The target was an N-acetyltransferase from Flavobacteriales.

Target sequence: MTIHIETDQYLIRDLEEFDAPGMYDLDSDPQVHKFLGNRPIKTIAEAEQTIALIRKQYRDNGIGRWAIIHKSTNDFVGWTGLKYEQQLRKGFNYCDLGYRLRRKYWGKGIATETANECLIYGFSRLGIKQICAAAHIDHHASNKILSKIGLKLTETFMFDGELHNWYSLQKSEWAGL

Starting minibinder: MSKEFREILEAEAEIFEALIKEVKEEIMQVVEEEEAGGSVSEEEERRLERLMRIIEILMQIYQYVMEFLDDEEQ

In silico complex, binder last:
């Protein structure tokens, strides 16, 4: 079990196979998937497959999404962090910042706090020069989070028939804030 | 920020929300026709390109106004 970031309330660590029940609760919730193609998973085996794919990304790329654990309850909150993305924008490979929380953890500032910690980690520890993200144009909570942590909306684009906002932040811009 | 200035910015934000909604609907109408019919005219493609440029600018302005309003609440 590899812990990457520790805050007062949260551990940010590698996803593990034992996270599958929490991952299932997260990804089977239709509200969580409303702006992600509206395809919630139906089985715990699908959650296990997602974890296996993410753990493969750690081995292949040295980065991938991480589990957020509530320290006081040891509860699985969701996932956050960085990954190498190639498919969202044609001909453009980038370091993507993303997050997804179980619904009971929404509205508490957790995504903002933990995503910001991953941004700091990416720039300061991993030497990444640019971090980007995309959010569905109507996903107001996600757009607000990305803005709050300092990413700049630079473009609106079409993906999979839906309008999305593109966010970017250079390390030099972040250090000037 | 004065109460009057804040009220002006909030009213402008609502206007931008309405305009963004109208531009988005125009964009999606063309996209839906393309998916149903398979092709669009050159004129419609140029119109879509202009609408995509407009909504991009509107979203940037709107985001700036909302960030300013949020910062001033603190």
């Amino acid at each position: 079990m590899t812990i990457h970031i520790e805050t007062d309330q949260y551990l940010i660590r590698d996803l593990e196979e034992f996270d599958a029940p929490g991952m299932y609760d997260l990804d089977s919730d239709p509200q969580v998937h409303k702006f992600l193609g509206n395809r919630p998973i139906k089985t715990i085996a699908e959650a296990e497959q997602t974890i296996a794919l993410i753990r493969k990304q750690y081995r292949d790329n040295g980065i991938g999404r991480w589990a957020i654990i509530h320290k006081s309850t040891n509860d699985f909150v969701g996932w956050t962090g960085l990954k190498y993305e190639q498919q969202l924008r044609k001909g453009f490979n980038y370091c993507d910042l993303g997050y997804r929380l179980r619904r009971k953890y929404w509205g508490k500032g957790i995504a903002t706090e933990t995503a910001n910690e991953c941004l700091i980690y990416g720039f300061s520890r991993l030497g990444i020069k640019q971090i980007c993200a995309a959010a569905h144009i109507d996903h107001h909570a996600s757009n607000k989070i990305l803005s709050k942590i300092g990413l700049k909306l630079t473009e609106t684009f079409m993906f999979d028939g839906e309008l999305h906002n593109w966010y970017s932040l250079q390390k030099s811009e972040w250090a000037g804030l | 920020m004065s109460k009057e200035f804040r009220e002006i910015l909030e009213a402008e934000a609502e206007i931008f929300e309405a305009l963004i909604k109208e531009v988005k609907e125009e964009i999606m109408q063309v996209v839906e026709e393309e998916e149903a019919g398979g092709s669009v005219s050159e004129e419609e493609e140029r119109r879509l390109e202009r609408l995509m440029r407009i909504i991009e600018i509107l979203m940037q302005i709107y985001q700036y106004v909302m960030e300013f309003l949020d910062d001033e609440e603190q």

All structures and binding outcomes here were predicted by computer, not measured.

## Step 1: Q63Y

Q63Y, in the binder's second helix, increased predicted affinity. The glutamine had hydrogen bonded to the target's Y167. Tyrosine instead bonded to H140 and lay against H140, N143 and K144 on a target helix. That added packing probably outweighed the loss of both the old bond and another between binder E67 and target S147. This design became the parent sequence.

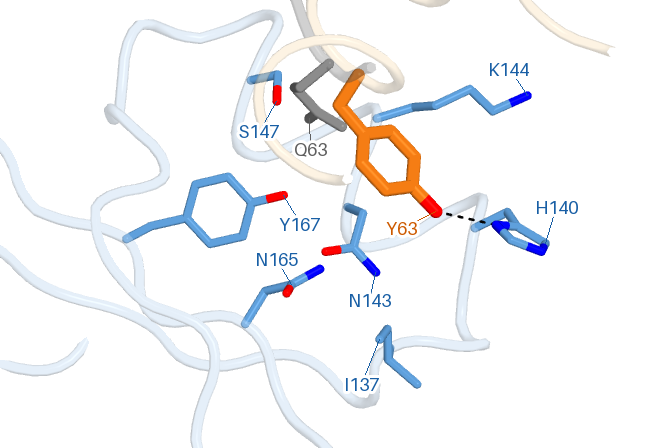
Q63Y, with the old side chain in gray, the new one in orange, and target residues including H140, N143, K144 and Y167 in blue. The close-ups each come from a single predicted structure, whose polar contacts are dashed; a bond that most other predictions lack is treated as absent in the text.

## Step 2: M59F

The predicted effect of M59F, one turn earlier, was negative. Phenylalanine touched the target's I137, L153 and N165, just as methionine had. Binder K24 and V31 gained contacts, but I55 lost its packing against target I137, suggesting that the rigid ring fitted less comfortably than a flexible chain. Methionine stayed.

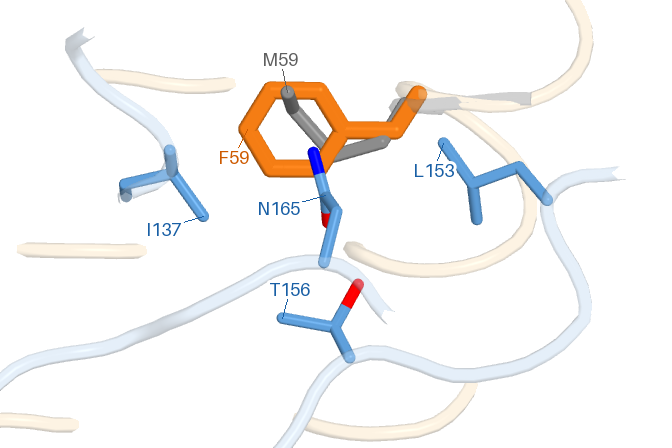
M59F among target residues I137, L153, T156 and N165.

## Step 3: I55T and E67D

Together, I55T and E67D in the second helix sharply decreased predicted affinity. No reliable pose emerged. I55 had rested on the target's I137 and T156, while E67 had only grazed S147 and K148. Threonine offers less nonpolar surface, and aspartate favors helices less than glutamate does, so either could have contributed. Both changes were dropped.

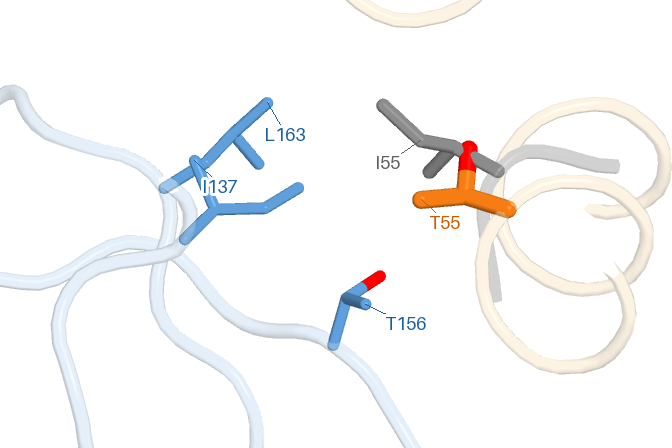
I55T near target residues I137, T156 and L163.

## Step 4: Y62Q

Y62Q, also in the second helix, decreased predicted affinity. The tyrosine had only brushed the target's H140, and glutamine made no lasting contact. Yet the pose shifted, and despite some new contacts, binder Y63 lost its hydrogen bond to H140 and Q60 its bond to the target's L153 backbone. The ring may have helped position its neighbors, and it was retained.

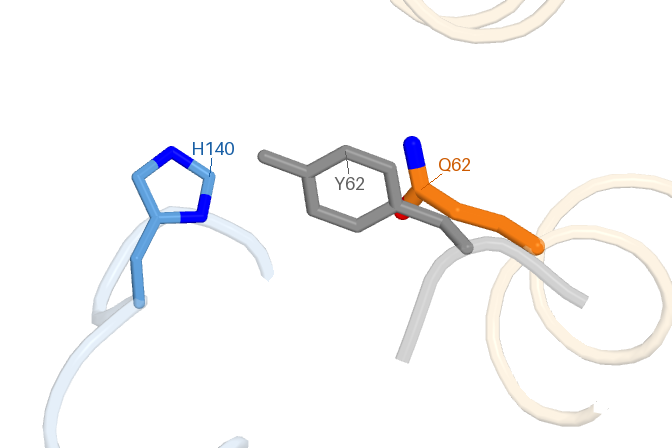
Y62Q beside the target's H140.

## Step 5: E56L

With E56L, midway along that helix, predicted affinity increased. Glutamate had touched the target's T154 and E155, whereas leucine covered the strand from L153 to T156. The benefit plausibly came from wider nonpolar packing and from removing a negative charge beside E155. Binder M52 also traded target F157 for T156, and E67 regained its bond to S147. Leucine joined the parent sequence.

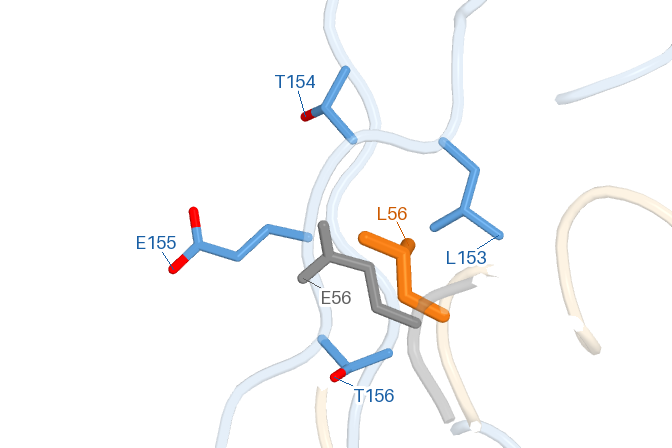
E56L along target residues L153, T154, E155 and T156.

## Step 6: L56Y and M59E

Pairing L56Y with nearby M59E had a negative predicted effect. Tyrosine kept the target's L153, T154 and E155 but lost T156, as did binder M52. Glutamate gained a hydrogen bond to target N165, while placing a charge against the nonpolar I137. Either poorer strand coverage or that charge might have been responsible, and neither change was kept.

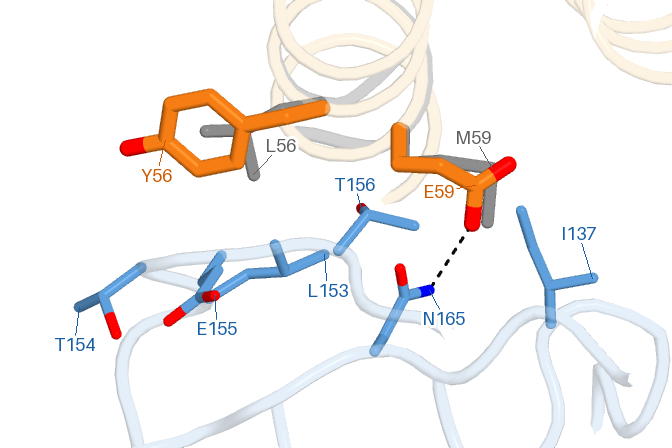
L56Y and M59E with target residues I137, L153 through T156, and N165.

## Step 7: Q60Y

Predicted affinity decreased with Q60Y in the second helix. Glutamine had both packed against the target's L153 and hydrogen bonded to its backbone. Tyrosine preserved only the packing. An amide is a good partner for the exposed backbone of a strand, which probably explained the difference, so the parent sequence kept Q60.

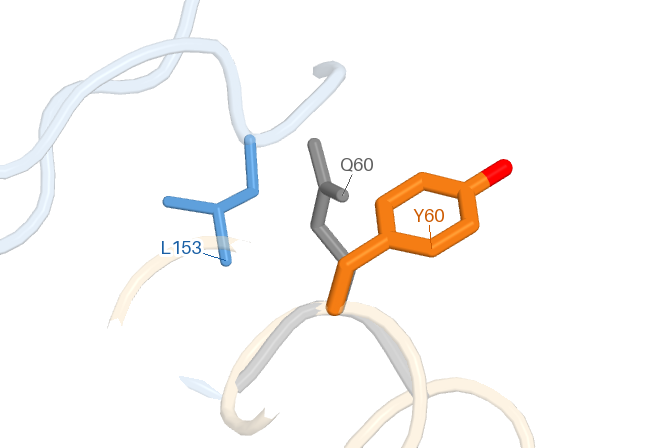
Q60Y next to the target's L153.

## Step 8: K24Q and L56R

K24Q in the first helix, combined with L56R in the second, had a strongly negative predicted effect. The complex could not be modelled with confidence. K24 had formed a salt bridge with the target's D138 and leaned on I137 and L163, while L56 had covered L153 through T156. Glutamine cannot form a salt bridge, and arginine brought a long, charged chain to the leucine's site. Their effects could not be separated, and both were discarded.

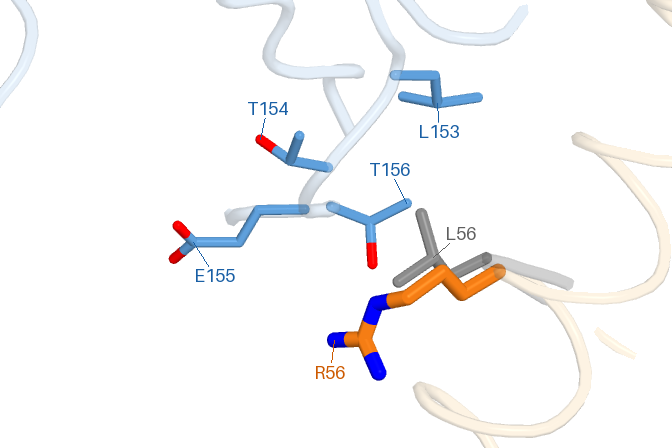
L56R near target residues L153 through T156, with the variant laid onto the earlier design's pose.

## Step 9: Y62N

Y62N brought a large decrease in predicted affinity. Like glutamine before it, asparagine gave up the light touch on the target's H140, and this time binder Y63 lost its packing on K144. These small differences hardly explained so large a drop. The ring may have supported the binder's own structure, and asparagine is also a poor helix former. Y62 remained.

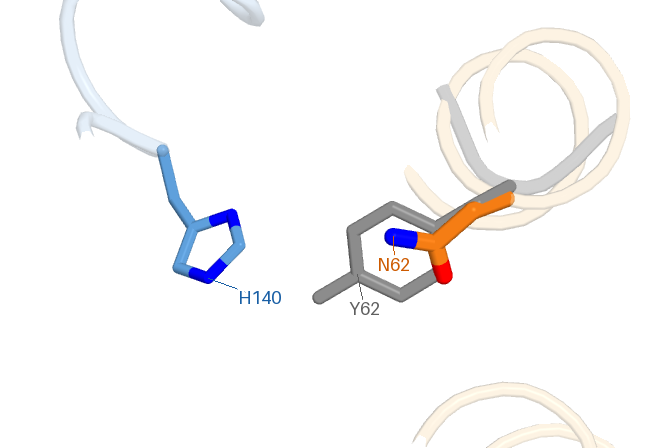
Y62N near the target's H140.

## Step 10: Y63V and E72D

Y63V with E72D, near the binder's end, left predicted affinity about the same. Valine kept the target's N143 but lost K144 and the hydrogen bond to H140. Possibly in compensation, binder Y62 settled against H140, E67 against K148 and D70 against K144. Neither acid at position 72 engaged the target steadily. The parent sequence was unchanged.

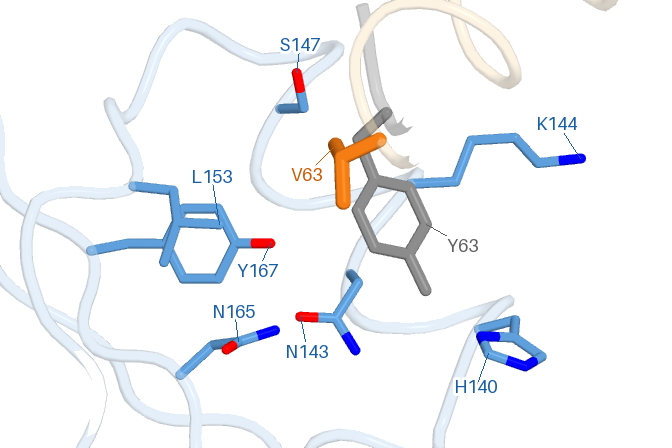
Y63V facing target residues including H140, N143 and K144.

## Step 11: M52I

The predicted effect of M52I, early in the second helix, was neutral. Methionine had packed against the target's T156 and L163. The shorter, branched isoleucine scarcely reached T156, and binder L56 lost that contact too. These contacts apparently contributed little, but with nothing gained, methionine stayed.

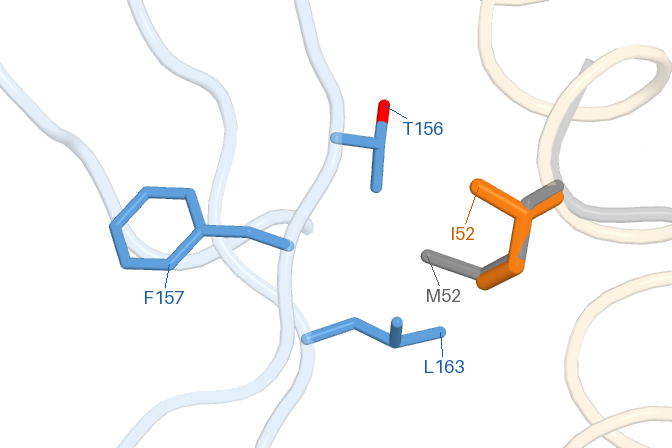
M52I near target residues T156, F157 and L163.

## Step 12: Q60W

Q60W decreased predicted affinity. Tryptophan lost the hydrogen bond to the target's L153 backbone and, for all its size, hardly touched that residue. As with tyrosine, binder M52 picked up target F157, evidently without making up the loss. Both results pointed to the value of glutamine's bond, and Q60 was kept.

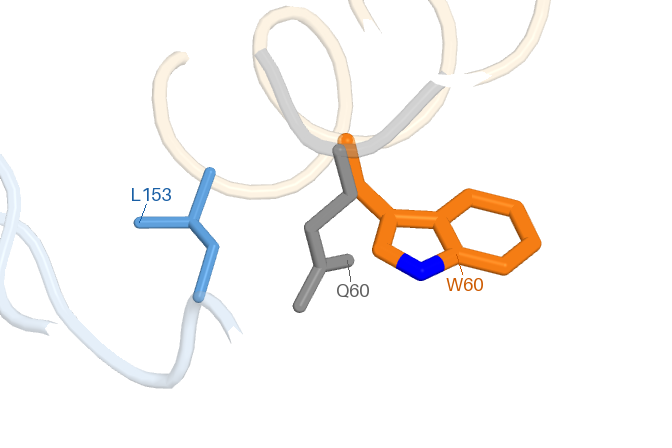
Q60W beside the target's L153.

## Step 13: K21Q and M28Y

In the first helix, K21Q and M28Y together had a positive predicted effect. Position 21 made no lasting target contact before or after. M28 had touched only the target's M158, whereas tyrosine spread across M158, E162 and L163 and hydrogen bonded to the L163 backbone. Binder M52 also gained F157. A ring with a polar tip seemed suited to this patch, although neither change was tested alone. Both entered the parent sequence.

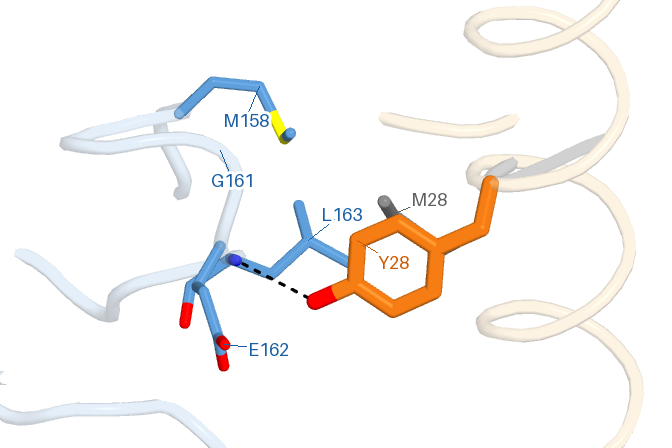
M28Y against target residues M158, G161, E162 and L163.

## Step 14: Y63V

On its own, Y63V left predicted affinity essentially unchanged. Valine again touched only the target's N143, while binder Y62 packed on H140, E67 on S147 and D70 on K144. The tyrosine's hydrogen bond therefore looked dispensable, perhaps because its neighbors could fill in. The change was not adopted.

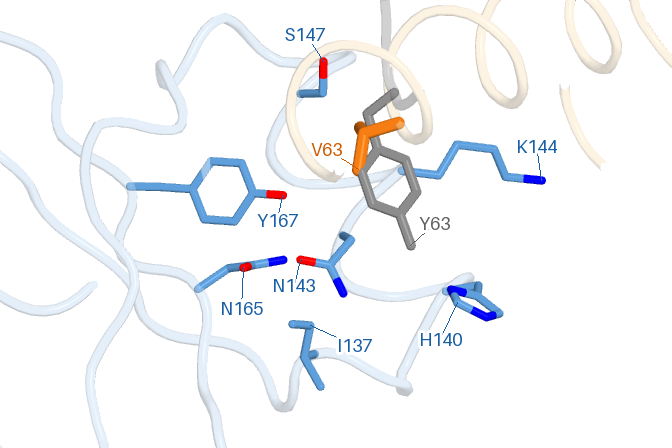
Y63V near target residues including H140, N143, K144 and S147.

## Step 15: Y63L

Y63L likewise had a neutral predicted effect. Leucine lost the bond to the target's H140 but packed against N143, K144 and Y167. With tyrosine, valine and leucine faring alike, the advantage over the original glutamine probably lay in nonpolar packing around N143. The parent sequence retained tyrosine.

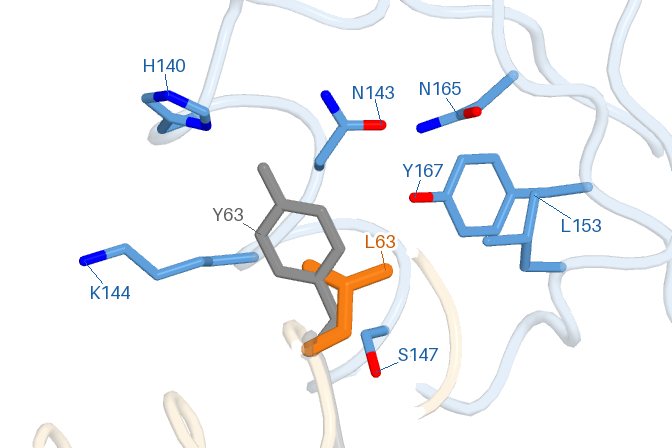
Y63L among target residues including H140, N143, K144 and Y167.

## Step 16: E67V and D70L

E67V and D70L, late in the second helix, increased predicted affinity. E67 had merely skimmed the target's S147 and K148, whereas valine packed against H140 and K144. Leucine gave up D70's salt bridge to K144 and found no steady partner. Meanwhile, binder Y64 came to rest on S147 and hydrogen bonded to the backbone of target L151 and L153. This closer fit may have produced the gain, though neither change could be credited alone. Both were kept.

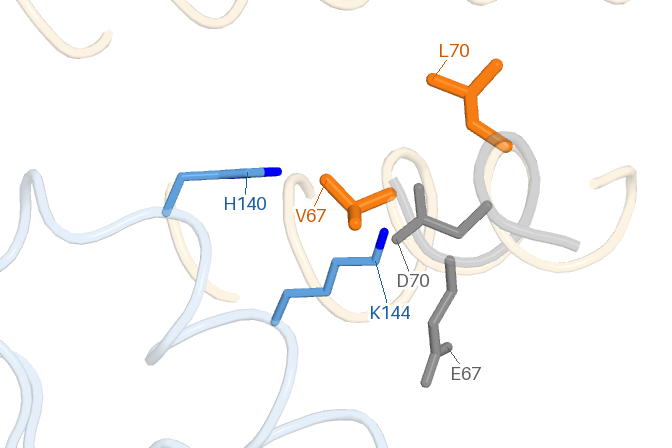
E67V and D70L with target residues H140 and K144, the old binder laid onto the new pose.

## The resulting design

The best design carried K21Q, M28Y, E56L, Q63Y, E67V and D70L. Its predicted affinity was far higher than at the start, and its interface was modelled with confidence.

Final sequence: MSKEFREILEAEAEIFEALIQEVKEEIYQVVEEEEAGGSVSEEEERRLERLMRIILILMQIYYYVMVFLLDEEQ

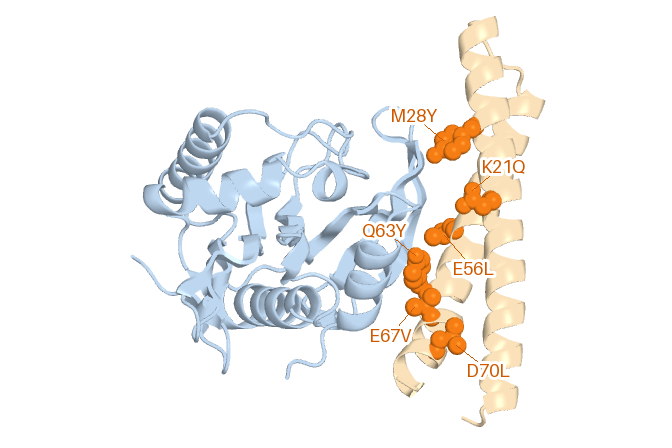
The whole final complex, with the target in pale blue, the binder in pale orange, and side chains that differ from the start as orange spheres.

## What the predictions favored

Along the target's strands and the loop at I137, the predictions favored nonpolar packing supported by a few polar bonds. The binder's I55 and flexible M59 covered I137, L56 lay along L153 through T156, and I27 and Y28 met L163. Position 52 accepted methionine or isoleucine. Binder Y28, Q60 and Y64 hydrogen bonded to the target's backbone, and K24 paired with D138.

Against the target's helix, the favored binder offered tyrosine, leucine or valine at 63 and valine at 67, with D71 forming salt bridges to K144 and K148. Tyrosine was preferred at 62 despite its slight contact.

The clearest things to avoid were aromatic rings at 60, phenylalanine at 59, and glutamine or asparagine at 62. Evidence against I55T, K24Q and the other unfavorable changes came only from pairs. Still, the predictions favored keeping 55, 56 and 59 nonpolar and preserving the lysine opposite the target's D138.